# Designing a minibinder for lipoprotein LppI

The target is lipoprotein LppI from Mycobacteriaceae, possibly a single domain of it.

Target sequence: MPIDEAIKWIEAGPPIDAAQYHIALRGSVTTDLGDDIAFTTPAGTTCMTDAKHGAPGLACLVEFTNPPPRPPDVYGQWKGGWVDFDGGSVQVGSAHGDPGRFANGQGRELPYDTSLSFGDYRCRTDASALFCVNYAKQSAVRLSADGADAYACARQVTPPPGIGVQYVC

Starting minibinder: MRRSRRSRTARDRALYEQLAPLADDIGIGSDEYEELYEKNGGDAEALARFLRRLAARQSAFSYPEYREAFLRQLDALLDR

Predicted complex (target, then binder):
């Protein structure tokens, strides 16, 4: 699917009020994320930004059926479902020894057939996948149990140490 | 009796135990920690140097200050 068709589909989702997506819950504890966002999908994908700590882009935890395996020269806890999408690349699988931004818990659910806009991003989910576009870089990602599909990010490159797979947009 | 050998064994065991919580901070659990120790010749100082190189190369930390704290603690153990 061309990226312009993915963007049209995302934009066909009525915008939801982003004000509700600046909190994270862990049990009964609510954390105010300031200008950062957190959301979940009905399929169980959880996403957050972490601009307050200078981290670029959007990170998501996805329950992949066949996540990328830990590379043989990578050590420590492997998070095969960790996806980083900063608009210029998509990275799948990461050696994260700590939960980082996700220590705050999870954001509110993003309902089907709506869209959420934040910074350079807009995301929409249906029963099969979460789609997110980065307008500044004109790139997009589709995240589903089947994997991460990158749009306008056709070139797969050797990932940095600790990363499973990387696509450059 | 080989005092230096016994002294090295005691020092090695102490360092092994001191490194374990640092390894855990970067997600290396007890089974993998023991495997890495053996891969480094059963030598805790060699394991510490391996962990130092790993922390410098691999994306194991969400935040730069976590990496700095890890390296500071590791260097303190190696300088003893």
């Amino acid at each position: 699917m061309p990226i312009d068709e993915a963007i049209k589909w995302i934009e066909a989702g009525p915008p939801i009020d982003a004000a509700q997506y600046h909190i994270a819950l862990r049990g009964s504890v609510t954390t105010d994320l300031g200008d950062d966002i957190a959301f979940t999908t009905p399929a169980g994908t959880t996403c957050m930004t972490d601009a307050k700590h200078g981290a670029p882009g959007l990170a998501c935890l996805v329950e992949f059926t066949n996540p990328p395996p830990r590379p043989p020269d990578v050590y420590g806890q492997w998070k095969g479902g960790w996806v980083d999408f900063d608009g210029g690349s998509v990275q799948v699988g990461s050696a994260h020894g700590d939960p980082g931004r996700f220590a705050n818990g999870q954001g509110r659910e993003l309902p089907y057939d709506t869209s959420l806009s934040f910074g350079d991003y807009r995301c929409r989910t249906d029963a099969s996948a979460l789609f997110c576009v980065n307008y500044a870089k004109q790139s997009a990602v589709r995240l589903s149990a089947d994997g991460a599909d990158a749009y306008a990010c056709a070139r797969q490159v050797t990932p940095p140490p600790g990363i499973g797979v990387q696509y450059v947009c | 009796m080989r005092r230096s050998r016994r002294s090295r064994t005691a020092r090695d065991r102490a360092l092994y135990e001191q490194l374990a919580p640092l390894a855990d901070d970067i997600g290396i659990g007890s089974d993998e920690y023991e495997e890495l120790y053996e891969k480094n010749g059963g030598d805790a100082e060699a394991l510490a140097r391996f962990l130092r190189r790993l922390a410098a190369r691999q994306s194991a930390f969400s935040y730069p200050e976590y990496r700095e704290a890890f390296l500071r603690q590791l260097d303190a153990l190696l300088d003893r």

All structures and binding effects described here were computed, and none were measured.

Trial 1. The binder changes p.Glu32Asn and p.Phe50Tyr made the modelled interaction much weaker. Glu32 had formed a salt bridge with target Arg70 and a hydrogen bond to the target's Gly76 backbone, while Phe50 lay against target Tyr75. The variant had no reliable placement. Losing the charge or adding a hydroxyl to a hydrophobic contact could each have been responsible.

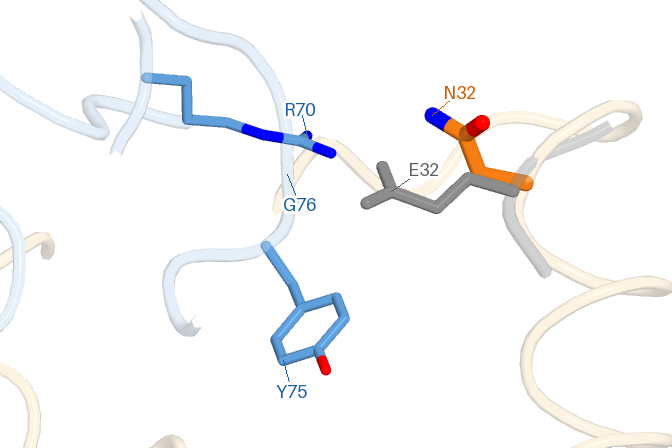
The p.Glu32Asn change, overlaid on the earlier pose near target Arg70, Tyr75 and Gly76, with the old side chain gray, the new one orange and target residues blue. In every panel, a dashed line is a polar contact in that particular model; the text goes by what most predictions agree on, which may be fewer bonds.

Trial 2. With p.Ile26Leu and p.Leu36Ile, predicted affinity was higher, and the pair entered the baseline. Position 26, in helix 1, still only grazed the target, and position 36, in helix 2, still touched target Tyr75. The contacts did not explain the gain.

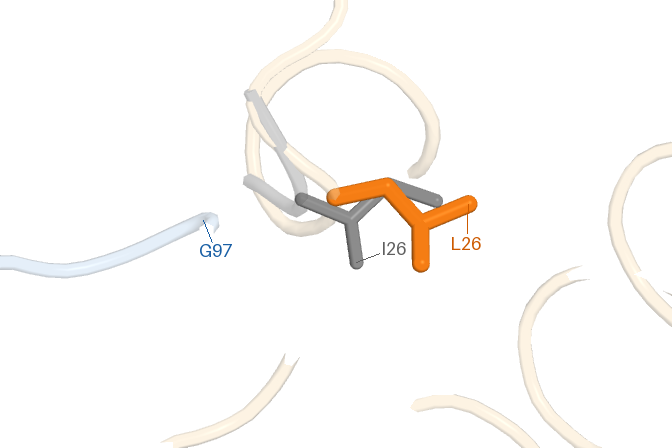
The p.Ile26Leu change beside target Gly97.

Trial 3. Combining p.Glu32Arg and p.Tyr63Leu left the design far less likely to bind, by the model, and its pose became uncertain. Arginine put a positive charge where glutamate had paired with target Arg70. Leucine could not reproduce the hydrogen bonds from the binder's loop residue Tyr63 to target Asp50 and the Arg101 backbone.

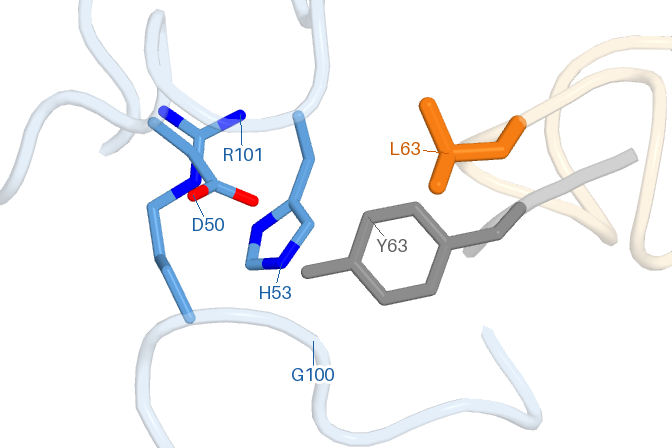
The p.Tyr63Leu change among target Asp50, His53, Gly100 and Arg101.

Trial 4. On its own, p.Gln58Ile underperformed in silico. Gln58, in helix 3, had touched target Val74 and Pro161 and hydrogen-bonded to the Tyr75 backbone. Isoleucine held no lasting contact and the binder sat differently, suggesting that the glutamine's amide had helped position it.

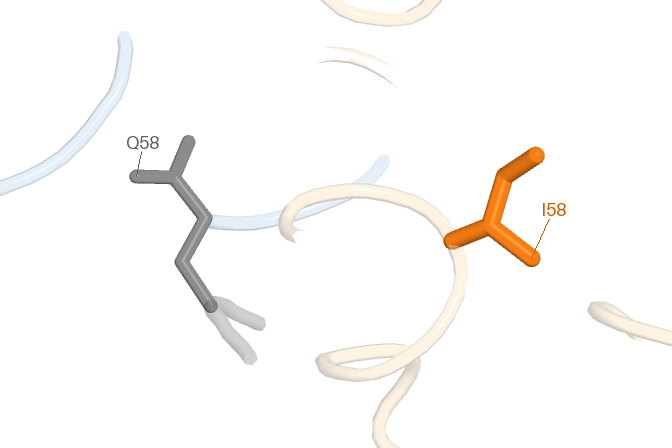
The p.Gln58Ile change, with the old binder overlaid on the new pose and no target residue near enough to draw.

Trial 5. Predicted affinity was much lower after p.Tyr63Glu and p.Tyr66Thr, and the model could not settle on a complex. The binder gave up both the ring beside target His53 and Gly100 and the helix 4 ring against target Asp98. Glutamate may also have been repelled by target Asp50.

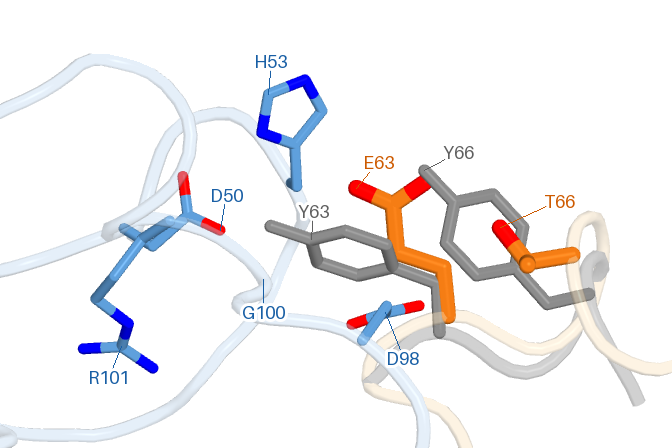
The p.Tyr63Glu and p.Tyr66Thr changes near target Asp50, His53, Asp98, Gly100 and Arg101.

Trial 6. The pair p.Leu54Phe and p.Phe61Tyr sharply weakened the modelled interaction. Leu54, in helix 3, had rested against target Tyr75, while the loop residue Phe61 had only brushed target Asp98. No dependable pose emerged. A ring at 54 may have been too bulky, though the added hydroxyl at 61 could not be ruled out.

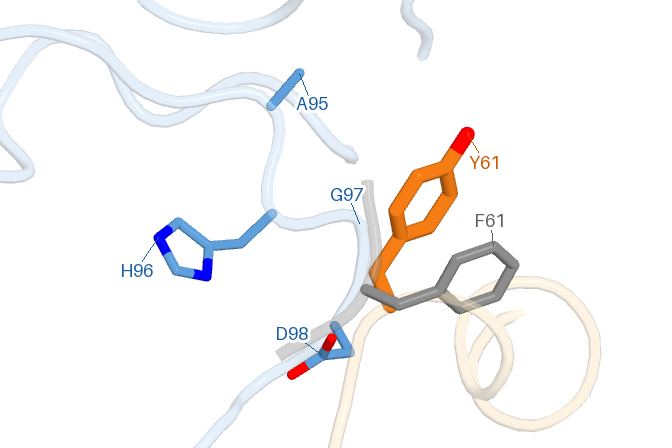
The p.Phe61Tyr change beside target Ala95, His96, Gly97 and Asp98.

Trial 7. The single change p.Ser59Asn strengthened the modelled interaction and joined the baseline. In this binder loop, serine had made a backbone hydrogen bond with target Pro161. Asparagine instead bonded to target Ser94, paired its backbone with that of target His96 and touched target Gly162. These links probably outweighed a lost bond between binder Ser62 and target Gly100.

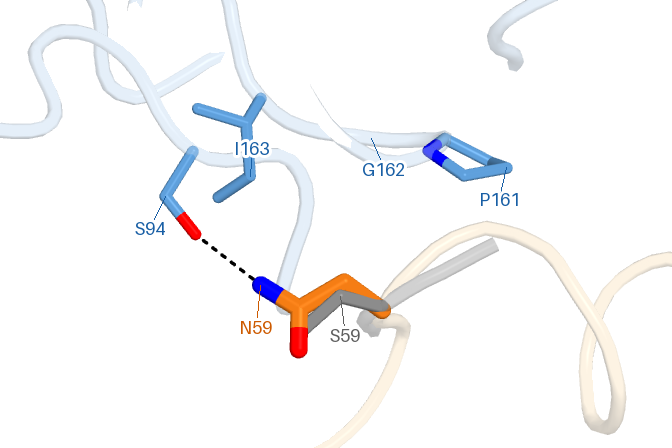
The p.Ser59Asn change near target Ser94, Pro161, Gly162 and Ile163.

Trial 8. A variant carrying p.Ala60Glu and p.Tyr63Asn underperformed badly in silico and could not be placed with confidence. Ala60 had made a backbone hydrogen bond with target Gly97, in a spot that may not suit a long, charged side chain. Asparagine at 63, though polar, lacked tyrosine's reach toward target Asp50 and its broad face for target His53.

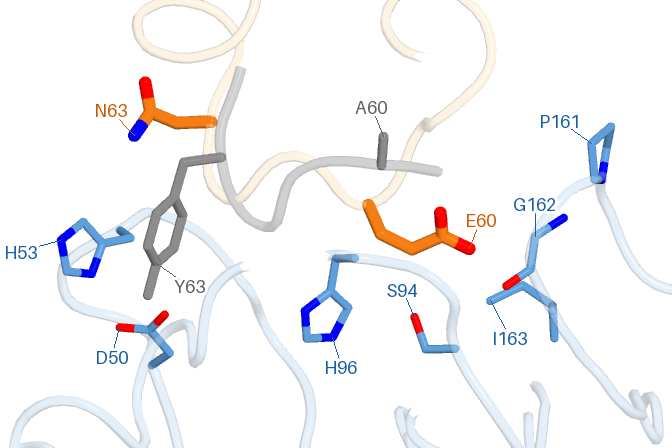
The p.Tyr63Asn and p.Ala60Glu changes, overlaid on the earlier pose near target Asp50, His53, Ser94, His96 and Pro161.

Trial 9. With p.Leu26Asn, the binder was far less likely to bind, by the model. Leu26 had made only glancing contacts, but its neighbours suffered: binder Gly27 lost its backbone bond to target Gln77, and binder Ile28 left target Tyr75 and Gly76. A hydrophobic residue at 26 seemed to support the adjoining loop.

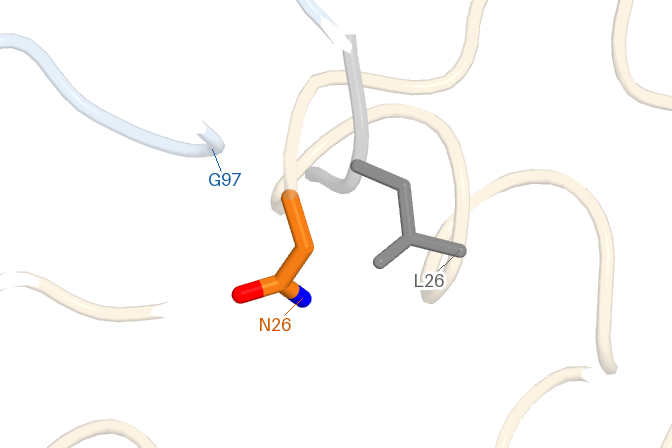
The p.Leu26Asn change beside target Gly97.

Trial 10. Together, p.Asn59Gln and p.Ser62Asp gave much lower predicted affinity and no trustworthy pose. Ser62 had hydrogen-bonded to target His96 and Asp98, so aspartate there risked setting two negative charges side by side. Glutamine's extra length may also have spoiled the fit near target Ser94.

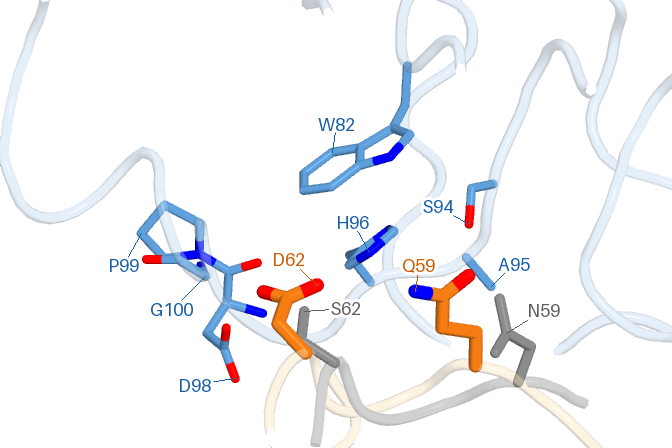
The p.Ser62Asp and p.Asn59Gln changes near target Ser94, His96, Asp98 and Gly100.

Trial 11. The design with p.Leu54Ile and p.Leu71Phe outperformed the baseline in silico and replaced it. Ile54 kept the contact with target Tyr75, and position 71, in helix 4, stayed off the interface. Elsewhere, binder Arg57 gained a salt bridge with target Asp73 and a contact with target Pro161, while binder Asn59 traded target Ser94 and Gly162 for a backbone bond with Pro161. The benefit may have been indirect and could not be assigned to either change.

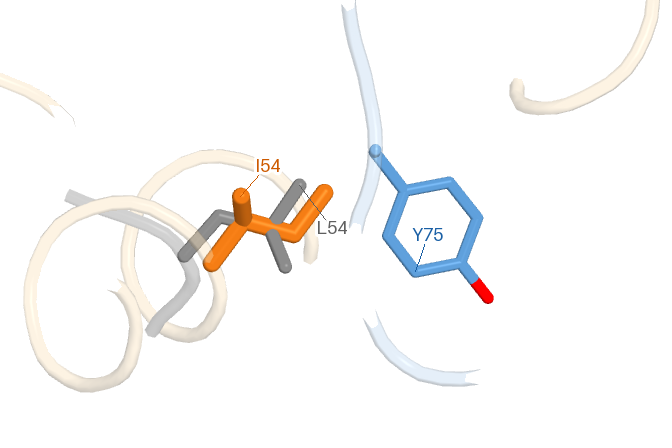
The p.Leu54Ile change beside target Tyr75.

Trial 12. The modelled interaction became far weaker with p.Leu26Lys and p.Tyr63Ile, leaving the binding arrangement unresolved. Lysine brought a charge to the apparently hydrophobic site near target Tyr75. Isoleucine had no hydroxyl to offer target Asp50 and no ring for target His53.

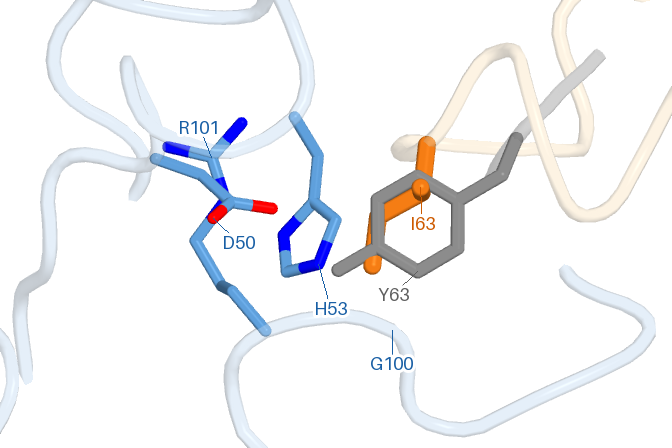
The p.Tyr63Ile change among target Asp50, His53, Gly100 and Arg101.

Trial 13. After p.Phe50Pro, predicted affinity was far lower. Phenylalanine had met target Tyr75, whereas proline made no stable contact with the target. Proline also lacks the backbone hydrogen that helices rely on, so it may have distorted helix 3 as well.

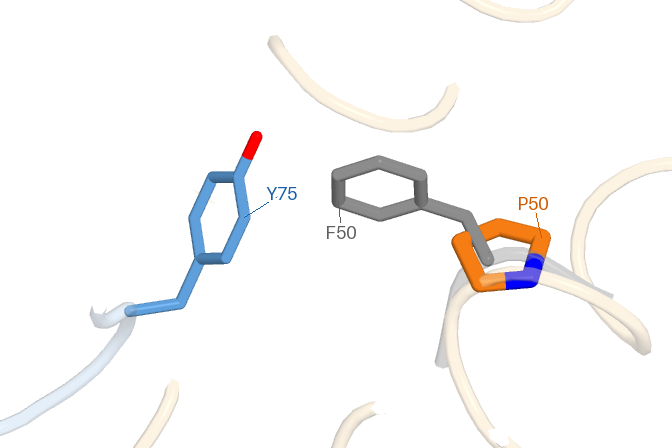
The p.Phe50Pro change beside target Tyr75.

Trial 14. Introducing p.Phe50Met and p.Gln58Leu made binding much less likely, by the model, which found no convincing pose. Methionine kept position 50 hydrophobic but removed the ring that met target Tyr75. Leucine's side chain could not replace Gln58's hydrogen bond to that tyrosine's backbone.

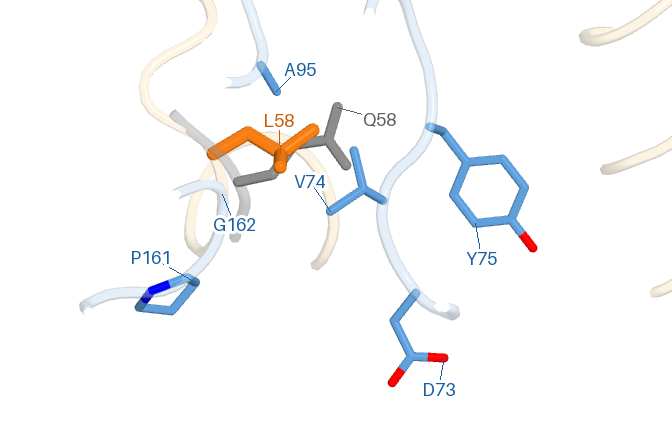
The p.Gln58Leu change near target Asp73, Val74, Tyr75, Ala95, Pro161 and Gly162.

Trial 15. In silico, p.Ile28Asn with p.Phe50Leu underperformed by a wide margin. Loop position 28 moved from target Tyr75 and Gly76 to Gln77 and Gly97, and Leu50 did not hold on to Tyr75. Other binder residues reached that tyrosine, but binder Asn59 lost both its backbone bonds to the target. The rearranged interface appeared to be a poor substitute.

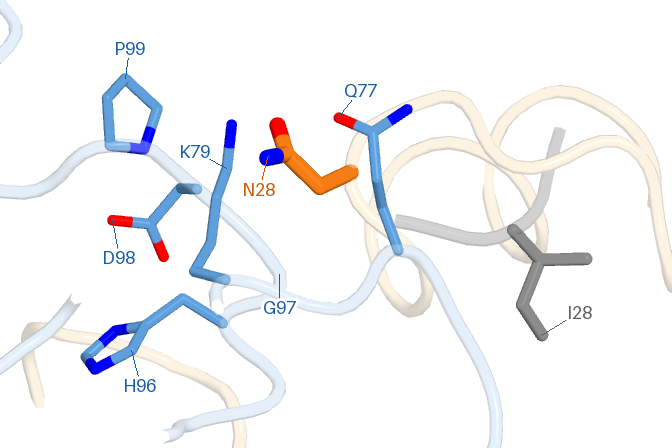
The p.Ile28Asn change, with the old binder overlaid on the new pose, near target Gln77, Lys79, His96 and Gly97.

Trial 16. The changes p.Leu26Phe and p.Arg57Asn lowered predicted affinity steeply. Phe26 only skimmed the target, much as leucine had. In helix 3, the shorter, neutral Asn57 gave up the salt bridge with target Asp73 and hardly reached target Pro161, which also lost its bond to binder Asn59. Those losses were the likelier cause.

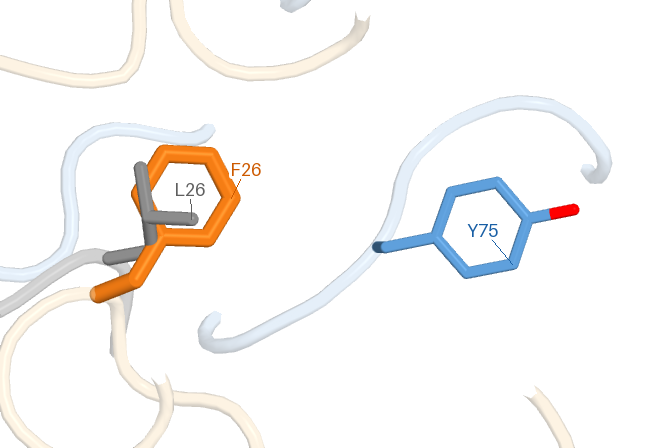
The p.Leu26Phe change beside target Tyr75.

Trial 17. Pairing p.Leu26Phe with p.Ala60Pro made the modelled interaction stronger, and both went into the baseline. Phe26 now lay against target Tyr75, while binder Ile28 and Glu32 drew away from it. Pro60 kept the backbone bond with target Gly97 and may have stiffened its own loop. Neither change could be credited alone, but the result suggested that Phe26 had not been the main problem in trial 16.

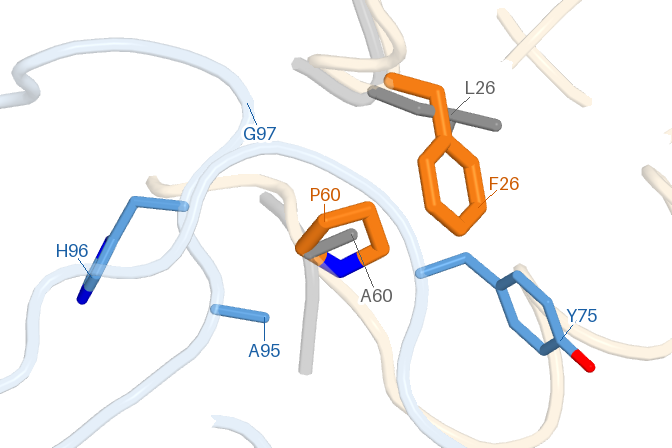
The p.Ala60Pro and p.Leu26Phe changes near target Tyr75, Ala95, His96 and Gly97.

Trial 18. With p.Pro60Leu, the modelled interaction was much weaker. Leucine retained the bond to target Gly97 and added contacts with target Ala95 and His96, yet binder Phe26 lost hold of target Tyr75. Since alanine and proline had both been accommodated, leucine's bulk was a plausible cause.

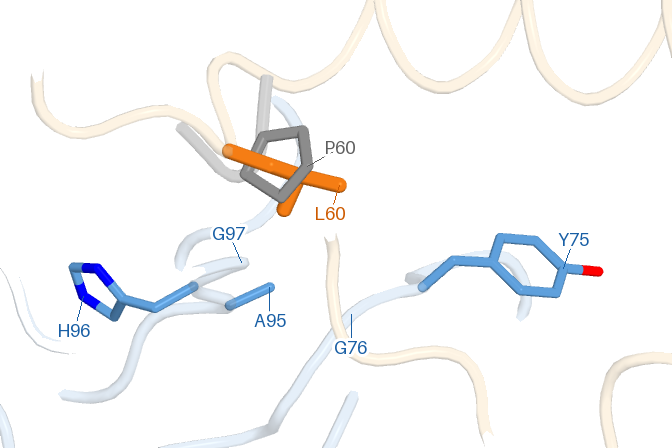
The p.Pro60Leu change near target Tyr75, Gly76, Ala95, His96 and Gly97.

The best design was the one from trial 17, carrying p.Ile26Phe, p.Leu36Ile, p.Leu54Ile, p.Ser59Asn, p.Ala60Pro and p.Leu71Phe. It far outperformed the starting design in silico, and its interface was predicted with confidence.

Final minibinder: MRRSRRSRTARDRALYEQLAPLADDFGIGSDEYEEIYEKNGGDAEALARFLRRIAARQNPFSYPEYREAFFRQLDALLDR

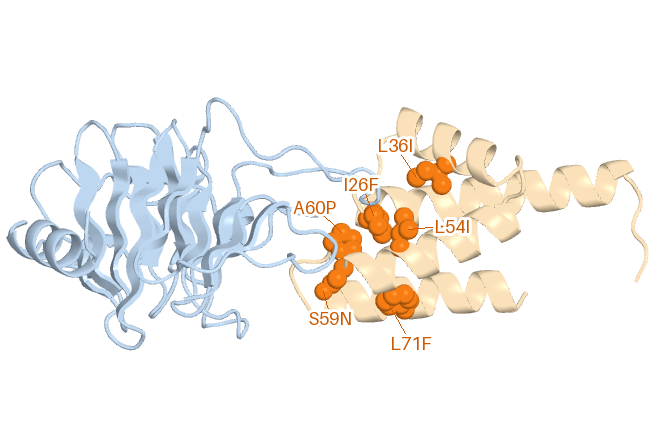
The whole final complex, with the target pale blue, the binder pale orange and the side chains that differ from the start as orange spheres.

The predictions favored a hydrophobic cradle for target Tyr75, built from binder Phe26, Ile36, Phe50 and Ile54. Around it they favored complementary polar groups: an acid at binder position 32 for target Arg70, a long basic side chain at 57 for target Asp73, and glutamine at 58 for the target's Tyr75 backbone. Binder Gly27 added a backbone bond with target Gln77.

Along the target loop around Gly97 and Asp98, the model preferred a compact residue at binder position 60, a neutral serine at 62 and tyrosine at 66. Asparagine was favored at 59, although it kept no steady contact in the final complex. Binder Tyr63 supplied a hydroxyl for target Asp50 and a ring for target His53, and every variant lacking it fared far worse, though each carried a second change.

The clearest things to avoid, from single changes, were a small polar residue at binder position 26, proline at 50, a hydrophobic replacement for Gln58 and bulk at 60. Paired changes argued more tentatively against removing either salt bridge or placing acids near target Asp50 and Asp98.